# Reading a nanobody interface with a Cro/CI family regulator

The starting design is a nanobody (VHH) that rests its three CDR loops and part of its framework on a largely helical surface. Its target is a Cro/CI family transcriptional regulator from Gammaproteobacteria, or possibly one domain of it.

Target sequence: MNDIQRAIHIIGTNRLAKACRVKHPSVNKWGKAGRLPRTEWTGETRYAEVIEQLSEGRVTVKELLRLPHRPPR

Starting nanobody: QVQLVESGGGLVQAGGSLRLSCAASGAISSIVLMTWFRQAPGKEREFVAAVLWDYGQTTYLPSVKGRFTISRDNAKNTVYLQMSSLKPEDTAVYYCGGRVSSSSYGSEPYFYWGQGTQVTVSS

Backbone model:
Amino acid sequence: MNDIQRAIHIIGTNRLAKACRVKHPSVNKWGKAGRLPRTEWTGETRYAEVIEQLSEGRVTVKELLRLPHRPPR
Amino acid sequence: QVQLVESGGGLVQAGGSLRLSCAASGAISSIVLMTWFRQAPGKEREFVAAVLWDYGQTTYLPSVKGRFTISRDNAKNTVYLQMSSLKPEDTAVYYCGGRVSSSSYGSEPYFYWGQGTQVTVSS
């Protein structure tokens, strides 16, 4: 279970989607991909902070911004 | 607060290389992500590359992937953008950005910007 899926499990898809002002498919896509959208990296969105607050710190911003493992170069 | 200062811009011929630097100071322990953006005259600001401060994972604009490398020097609290195989379309002002997330959950996260450094690639 990746960190996004762990957050969804703790919070629930509906509550997470409502708090981030996105639809359920977006939340499910994040969980499947194991990452938040690129907008978290450009500064356009702050979903990671909302998710950390909803999880009461059980999943952190630093964990949520990690990308899925990639082969070493 | 975090302060970001870019340097290393200049004029370079097409096919050349240039390394940009972004020195971070202040409350640097709160930095989560460092980003390079660029803005060409008459265009909107464009994401170029980013690196996670603690984990070192990177992501790139597709058109620069394989030519640009973002990296971090932990000892100098500095992020670099190594640019190779430069093209005239890479001409822009390059900005360093930093996303902060304080150690306090109640603190407002903030995105900080540097002043920019001009990169000009002549054909």
């Amino acid at each position: 279970m990746n960190d996004i899926q762990r957050a969804i499990h703790i919070i629930g898809t509906n509550r997470l989607a409502k708090a981030c002002r996105v639809k359920h498919p977006s939340v499910n896509k994040w969980g499947k991909a194991g990452r938040l959208p690129r907008t978290e990296w450009t500064g356009e969105t702050r979903y990671a902070e909302v998710i950390e607050q909803l999880s009461e710190g059980r999943v952190t911003v630093k964990e949520l911004l990690r990308l899925p493992h990639r082969p070493p170069r | 607060q975090v302060q970001l200062v870019e340097s290393g811009g200049g004029l370079v011929q097409a096919g050349g290389s240039l390394r940009l630097s972004c020195a971070a100071s202040g409350a640097i322990s709160s930095i989560v992500l460092m980003t390079w953006f660029r803005q060409a005259p008459g265009k909107e600001r464009e994401f170029v590359a980013a690196v996670l401060w603690d984990y070192g994972q990177t992501t790139y604009l597709p058109s620069v992937k394989g030519r640009f490398t973002i990296s971090r020097d932990n000892a100098k609290n500095t992020v670099y953008l190594q640019m190779s195989s430069l093209k005239p379309e890479d001409t822009a002002v390059y900005y360093c950005g930093g996303r902060v997330s304080s150690s306090s959950y109640g603190s407002e996260p903030y995105f900080y910007w540097g002043q920019g450094t001009q990169v000009t690639v002549s054909s």

Every structure and binding outcome here is predicted by computation, not measured. Numbering is sequential along each chain and follows no antibody scheme.

Binder Leu33, Ala50, Leu52 and Thr59 surround target Trp41, while binder Phe37 and Phe47 lie against target Thr42. Salt bridges join binder Arg99 to target Glu40 and Glu49, and binder Asp54 to target Lys62. Every edit is made in the template, meaning the best binder so far.

## Trial 1

What follows from changing tyrosine 55 to aspartate and proline 109 to arginine? The tyrosine leans on target Arg66, while the proline has no consistent contact.

Prediction: The variant is a poorer predicted binder, with no reliable pose. Lost aromatic packing may contribute, but the two edits cannot be separated.

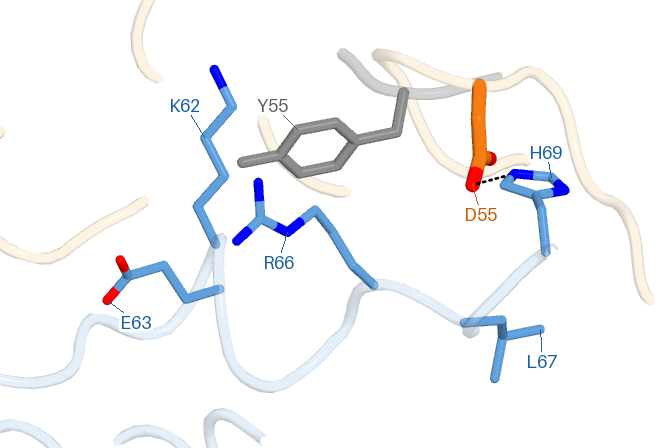
Tyrosine 55 (gray) to aspartate (orange), with target residues including Lys62 and Arg66 (blue). These views use one predicted model apiece and draw its polar contacts as dashes; a bond that most other predictions lack is treated as absent in the text.

## Trial 2

How does the binder fare with leucine 33 to aspartate, alanine 50 to tyrosine and arginine 99 to isoleucine? The leucine and alanine touch target Trp41, and the arginine pairs with target Glu40 and Glu49.

Prediction: It comes out behind and cannot be placed with confidence. Burying a charge, crowding the target's tryptophan and removing salt bridges are all plausible costs.

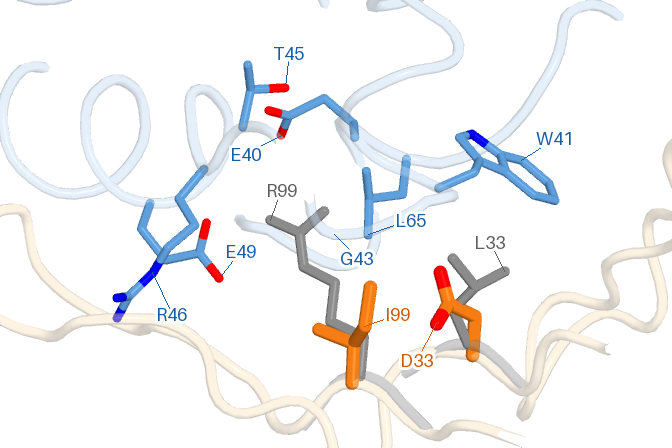
Arginine 99 to isoleucine and leucine 33 to aspartate, overlaid on the template's pose near target Glu40, Trp41 and Glu49.

## Trial 3

What about leucine 52 to methionine, arginine 99 to tryptophan and glutamate 108 to aspartate? The leucine meets target Trp41, Leu65 and Arg66, the arginine bridges two target glutamates, and binder Glu108 has no regular partner.

Prediction: The combination is predicted to be harmful, and its pose is uncertain. Tryptophan cannot supply arginine's charge, though the other edits may matter too.

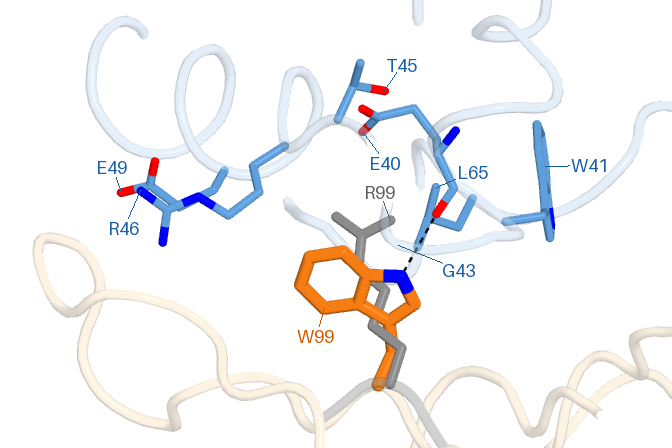
Arginine 99 to tryptophan, with target Glu40, Trp41 and Glu49.

## Trial 4

What does arginine 99 to histidine do alone? Besides its salt bridges, the arginine hydrogen-bonds to the backbone of target Glu40 and lies against target Leu65.

Prediction: Histidine comes out behind, with no dependable placement. Shorter and mostly uncharged at neutral pH, it probably cannot engage both target glutamates.

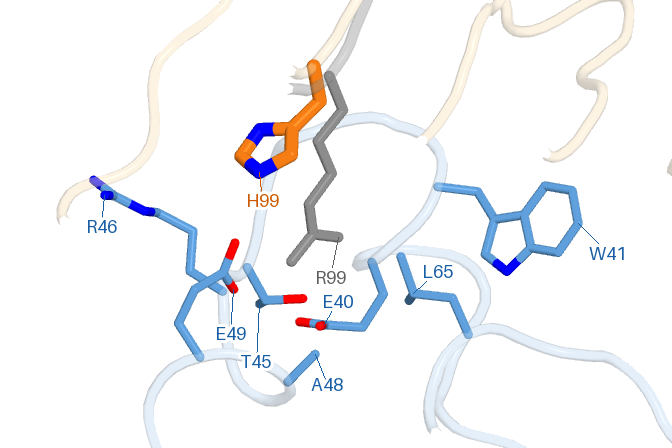
Arginine 99 to histidine, overlaid on the template's pose near target Glu40, Glu49 and Leu65.

## Trial 5

What results from tyrosine 55 to aspartate, glutamine 57 to leucine and arginine 99 to alanine? The old residues respectively touch target Arg66, hydrogen-bond to the backbone of target Leu67 and pair with the target's glutamates.

Prediction: This is a poorer predicted binder, and no clear pose emerges. Each edit removes an interacting group, so the cost may be shared.

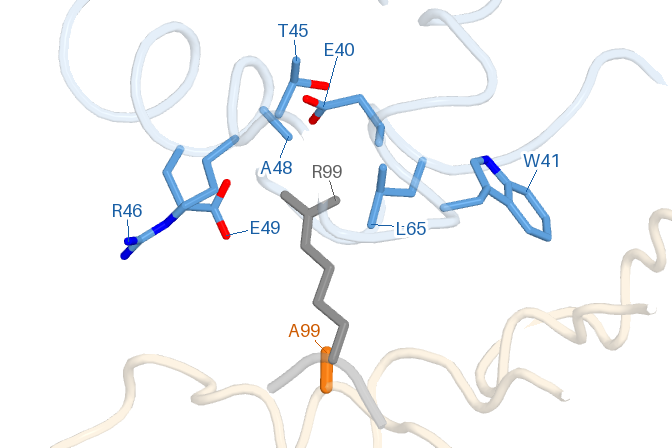
Arginine 99 to alanine, overlaid on the template's pose near target Glu40 and Glu49.

## Trial 6

How do alanine 50 to tyrosine and tyrosine 105 to arginine work together? The alanine sits against target Trp41, and the original tyrosine against target Glu52 and Gly57.

Prediction: The pair comes out behind, leaving no trustworthy contacts to inspect. One possibility is that a ring does not fit the alanine's space.

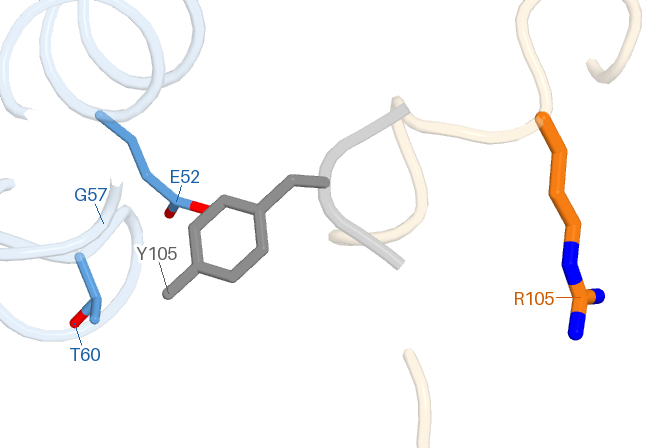
Tyrosine 105 to arginine, overlaid on the template's pose near target Glu52 and Gly57.

## Trial 7

What happens with arginine 99 to serine, which exchanges the partner of target Glu40 and Glu49 for a small polar residue?

Prediction: The edit is predicted to be harmful, and the pose is unresolved. As with histidine, polarity seems a poor substitute for reach and positive charge. The starting design remains the template.

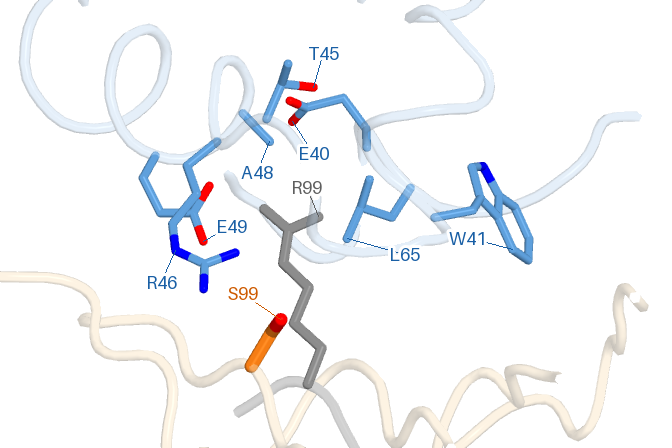
Arginine 99 to serine, with target Glu40, Glu49 and Leu65.

## Trial 8

Binder Tyr110, in CDR3, makes no consistent contact with the target. What is the effect of tyrosine 110 to tryptophan?

Prediction: The variant is a better predicted binder and becomes the template. The tryptophan lies against target Gly43 and Arg46. Its larger ring probably reaches surface that tyrosine misses, and glycine's lack of a side chain allows a close approach.

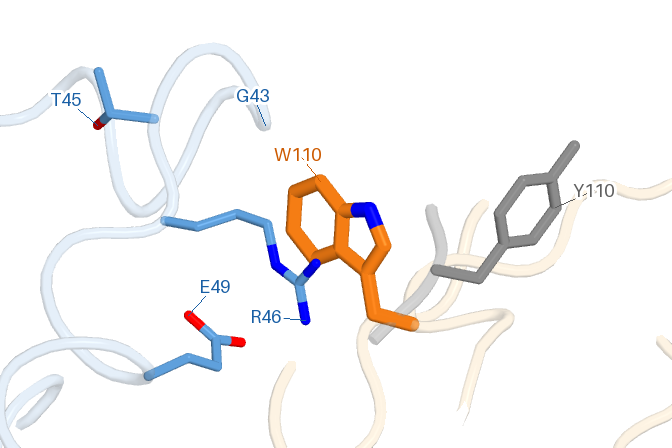
Tyrosine 110 to tryptophan, with target Gly43 and Arg46.

## Trial 9

In this template, binder Thr59 rests on target Trp41. What does threonine 59 to methionine do?

Prediction: Methionine comes out ahead and is carried forward. It contacts both Arg38 and Trp41 of the target, although binder Asp54 loses its packing against target Lys62. The long, flexible, nonpolar chain likely suits the tryptophan ring and the arginine's hydrocarbon stem.

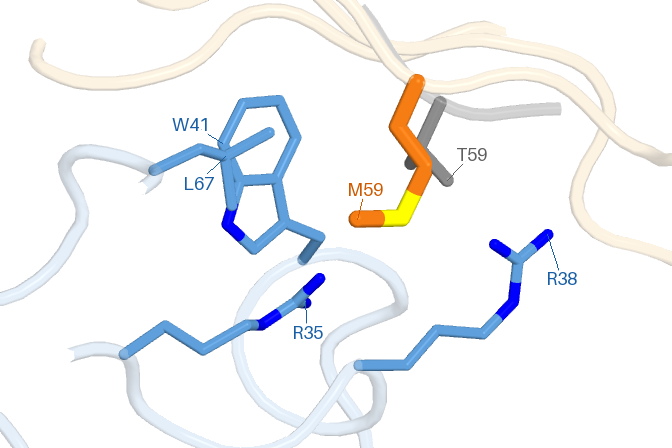
Threonine 59 to methionine, with target Arg38 and Trp41.

## Trial 10

What comes of leucine 33 to asparagine, valine 51 to isoleucine and serine 102 to alanine? The leucine presses on target Trp41, the valine only grazes it, and the serine brushes target Arg46.

Prediction: The variant falls far behind. Binder Asn33 and Thr35 gain hydrogen bonds to the backbone of target Trp41, while the isoleucine stays marginal and the alanine has no lasting contact. The new bonds may not repay the loss of leucine's nonpolar cover, though that edit is not isolated.

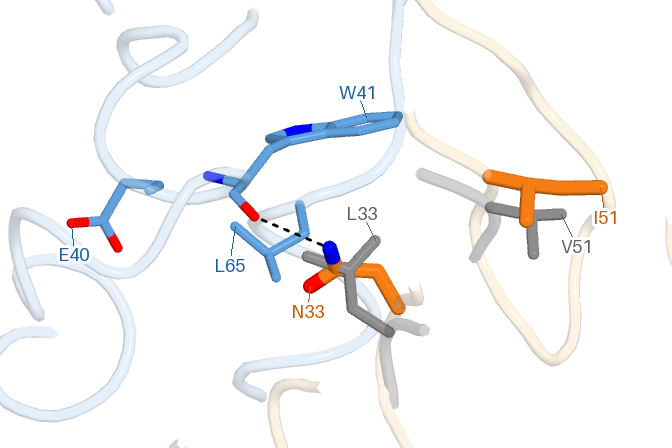
Leucine 33 to asparagine and valine 51 to isoleucine, with target Glu40, Trp41 and Leu65.

## Trial 11

Binder Thr58 lightly touches target Trp41 and Leu67. How does threonine 58 to lysine compare?

Prediction: The edit is predicted to be harmless but brings no clear gain, so it is not kept. Lysine makes the same faint contacts, suggesting that this side chain contributes little.

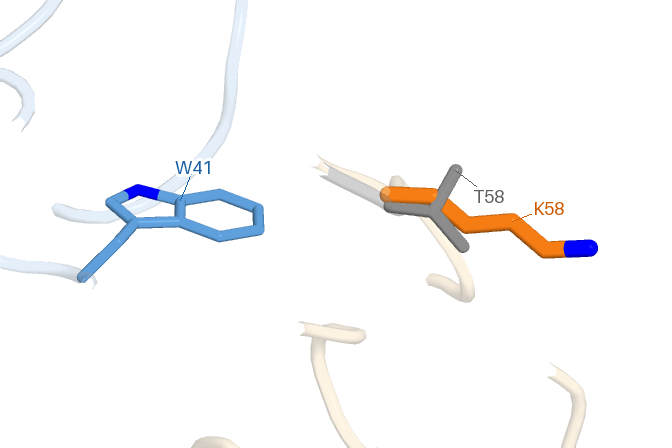
Threonine 58 to lysine, with target Trp41.

## Trial 12

What follows from leucine 33 to aspartate, glutamine 57 to lysine and tryptophan 110 to glutamine? On the target, the leucine covers Trp41, the original glutamine bonds to the Leu67 backbone, and the tryptophan meets Gly43 and Arg46.

Prediction: The result is a far poorer predicted binder without a credible pose. Making two packing residues polar while altering a hydrogen-bond partner probably disturbs several parts of the interface at once.

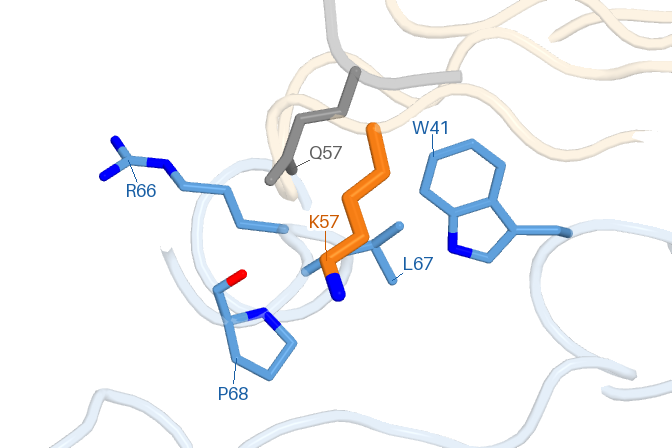
Glutamine 57 to lysine, overlaid on the template's pose near target Arg66 and Leu67.

## Trial 13

How does the binder respond to leucine 52 to aspartate and aspartate 54 to asparagine? The leucine contacts target Trp41, Leu65 and Arg66, and the original aspartate forms a salt bridge with target Lys62.

Prediction: It comes out far behind. Binder Asp52 touches target Arg66 and Leu67 and bonds to the latter's backbone, but binder Gln57 loses its own bond there. Binder positions 50 and 52 no longer cover target Trp41, and binder Asn54 meets target Lys62 without a salt bridge. Either a charge beside the nonpolar patch or the missing ion pair could be responsible.

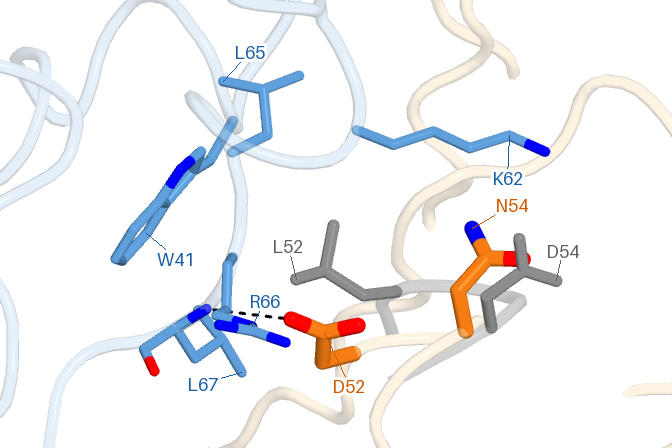
Leucine 52 to aspartate and aspartate 54 to asparagine, with target Trp41, Lys62 and Leu67.

## Trial 14

What do serine 101 to threonine and phenylalanine 111 to tryptophan do together? The serine has no regular target partner, and the phenylalanine lies on target Gly43.

Prediction: The pair is predicted to be helpful, and both edits enter the template. The tryptophan spans target Thr42 and Gly43, the threonine skims target Val61 and Lys62, and binder Val32 gains contact with target Val61. Broader packing is a likely reason, but neither edit can take sole credit.

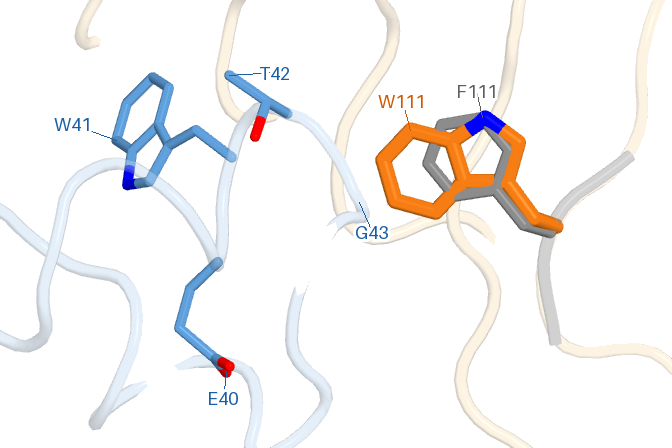
Phenylalanine 111 to tryptophan, with target Thr42 and Gly43.

## Trial 15

What results from serine 29 to tryptophan, leucine 52 to asparagine and tyrosine 55 to tryptophan? On the target, the serine grazes Lys62, the leucine contacts Trp41, Leu65 and Arg66, and the tyrosine now rests on Lys62 and Arg66.

Prediction: This variant comes out ahead and becomes the template. The backbones of binder Trp29 and Ile31 hydrogen-bond to target Lys62, and binder Trp55 keeps the tyrosine's partners. Binder Asn52 stays against target Trp41 and bonds to the backbone of target Leu65, a residue that binder Leu33 now touches too. The added bonds may explain the gain, and position 52 evidently tolerates a neutral polar group in this combination.

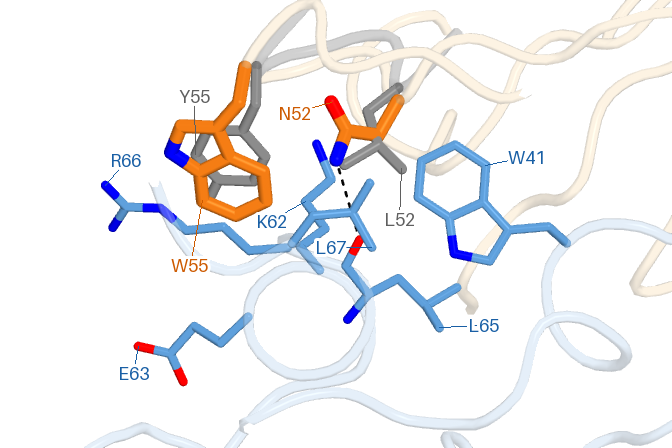
Leucine 52 to asparagine and tyrosine 55 to tryptophan, with target Trp41, Lys62, Leu65 and Arg66.

## Trial 16

Binder Tyr105 now leans on target Gln53. What does tyrosine 105 to lysine change?

Prediction: The two designs come out about level, so tyrosine stays. Lysine finds no stable partner, which suggests that the ring's contact is dispensable.

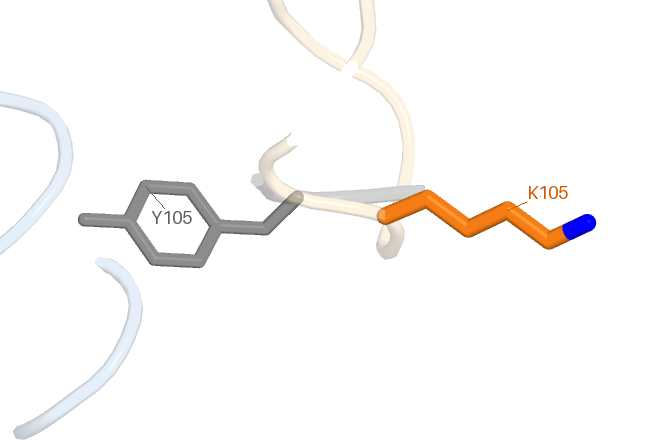
Tyrosine 105 to lysine, with the old binder overlaid on the new pose and no target residue near enough to draw.

## Trial 17

Binder Thr101 just reaches target Glu52, Val61 and Lys62. How does threonine 101 to tryptophan fare?

Prediction: Predicted binding is essentially unchanged, and the template stands. Tryptophan hydrogen-bonds to target Glu52 and lies against it and target Val61, but binder Ile31 loses its backbone bond to target Lys62. The gains and loss may cancel.

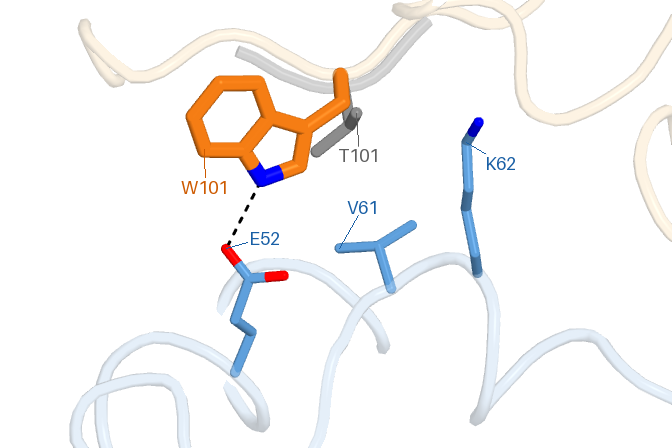
Threonine 101 to tryptophan, with target Glu52, Val61 and Lys62.

## Trial 18

What happens with tryptophan 55 to aspartate and glutamine 57 to glycine? The tryptophan lies along target Lys62 and Arg66, while the glutamine touches target Leu67 and bonds to its backbone.

Prediction: Together the edits are predicted to be very harmful. Only faint contacts remain, from aspartate to target Arg66 and Leu67 and from glycine to target Leu67, and binder Asp54 loses packing against target Lys62. A negative charge near these basic residues apparently cannot replace the lost packing and hydrogen bond.

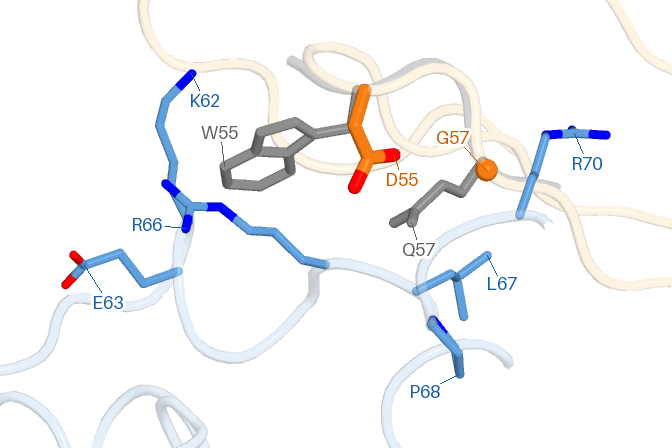
Tryptophan 55 to aspartate and glutamine 57 to glycine, with target Lys62, Arg66 and Leu67.

## What the target wants from a binder

The best design is the template from trial 15, a far better predicted binder than the start, with a confidently modelled interface. Its new residues are Trp29, Asn52, Trp55, Met59, Thr101, Trp110 and Trp111.

Final nanobody: QVQLVESGGGLVQAGGSLRLSCAASGAIWSIVLMTWFRQAPGKEREFVAAVNWDWGQTMYLPSVKGRFTISRDNAKNTVYLQMSSLKPEDTAVYYCGGRVTSSSYGSEPWWYWGQGTQVTVSS

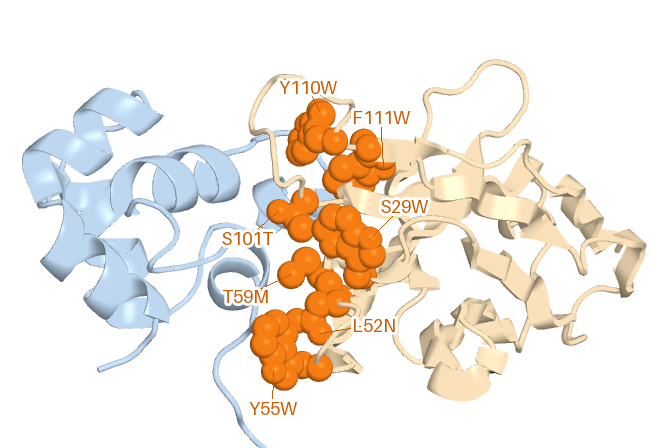
The whole final complex, with the target pale blue, the binder pale orange and side chains that differ from the start as orange spheres.

The predictions favor a long, positive side chain at binder position 99, where arginine pairs with target Glu40 and Glu49 and every variant lacking it falls behind. Around target Trp41 they favor mostly nonpolar cover from binder Leu33, a small Ala50 and Met59, with binder Phe37 and Phe47 on neighboring target Thr42.

They also favor broad aromatic rings, most clearly binder Trp110 against target Gly43 and Arg46. Support for binder Trp111 near target Gly43, and for binder Trp55 along target Lys62 and Arg66, comes only from combined edits. The same caution applies to the favored polar contacts: binder Asp54 and the CDR1 backbone with target Lys62, and the neutral amides of binder Asn52 and Gln57 with the target backbone at Leu65 and Leu67.

The predictions disfavor combinations that put aspartate at binder position 33, 52 or 55, asparagine at 33 or tyrosine at 50, or that remove binder Gln57. Binder positions 58, 101 and 105 appear more forgiving. New contacts are most promising when the packing around target Trp41 and the existing salt bridges survive.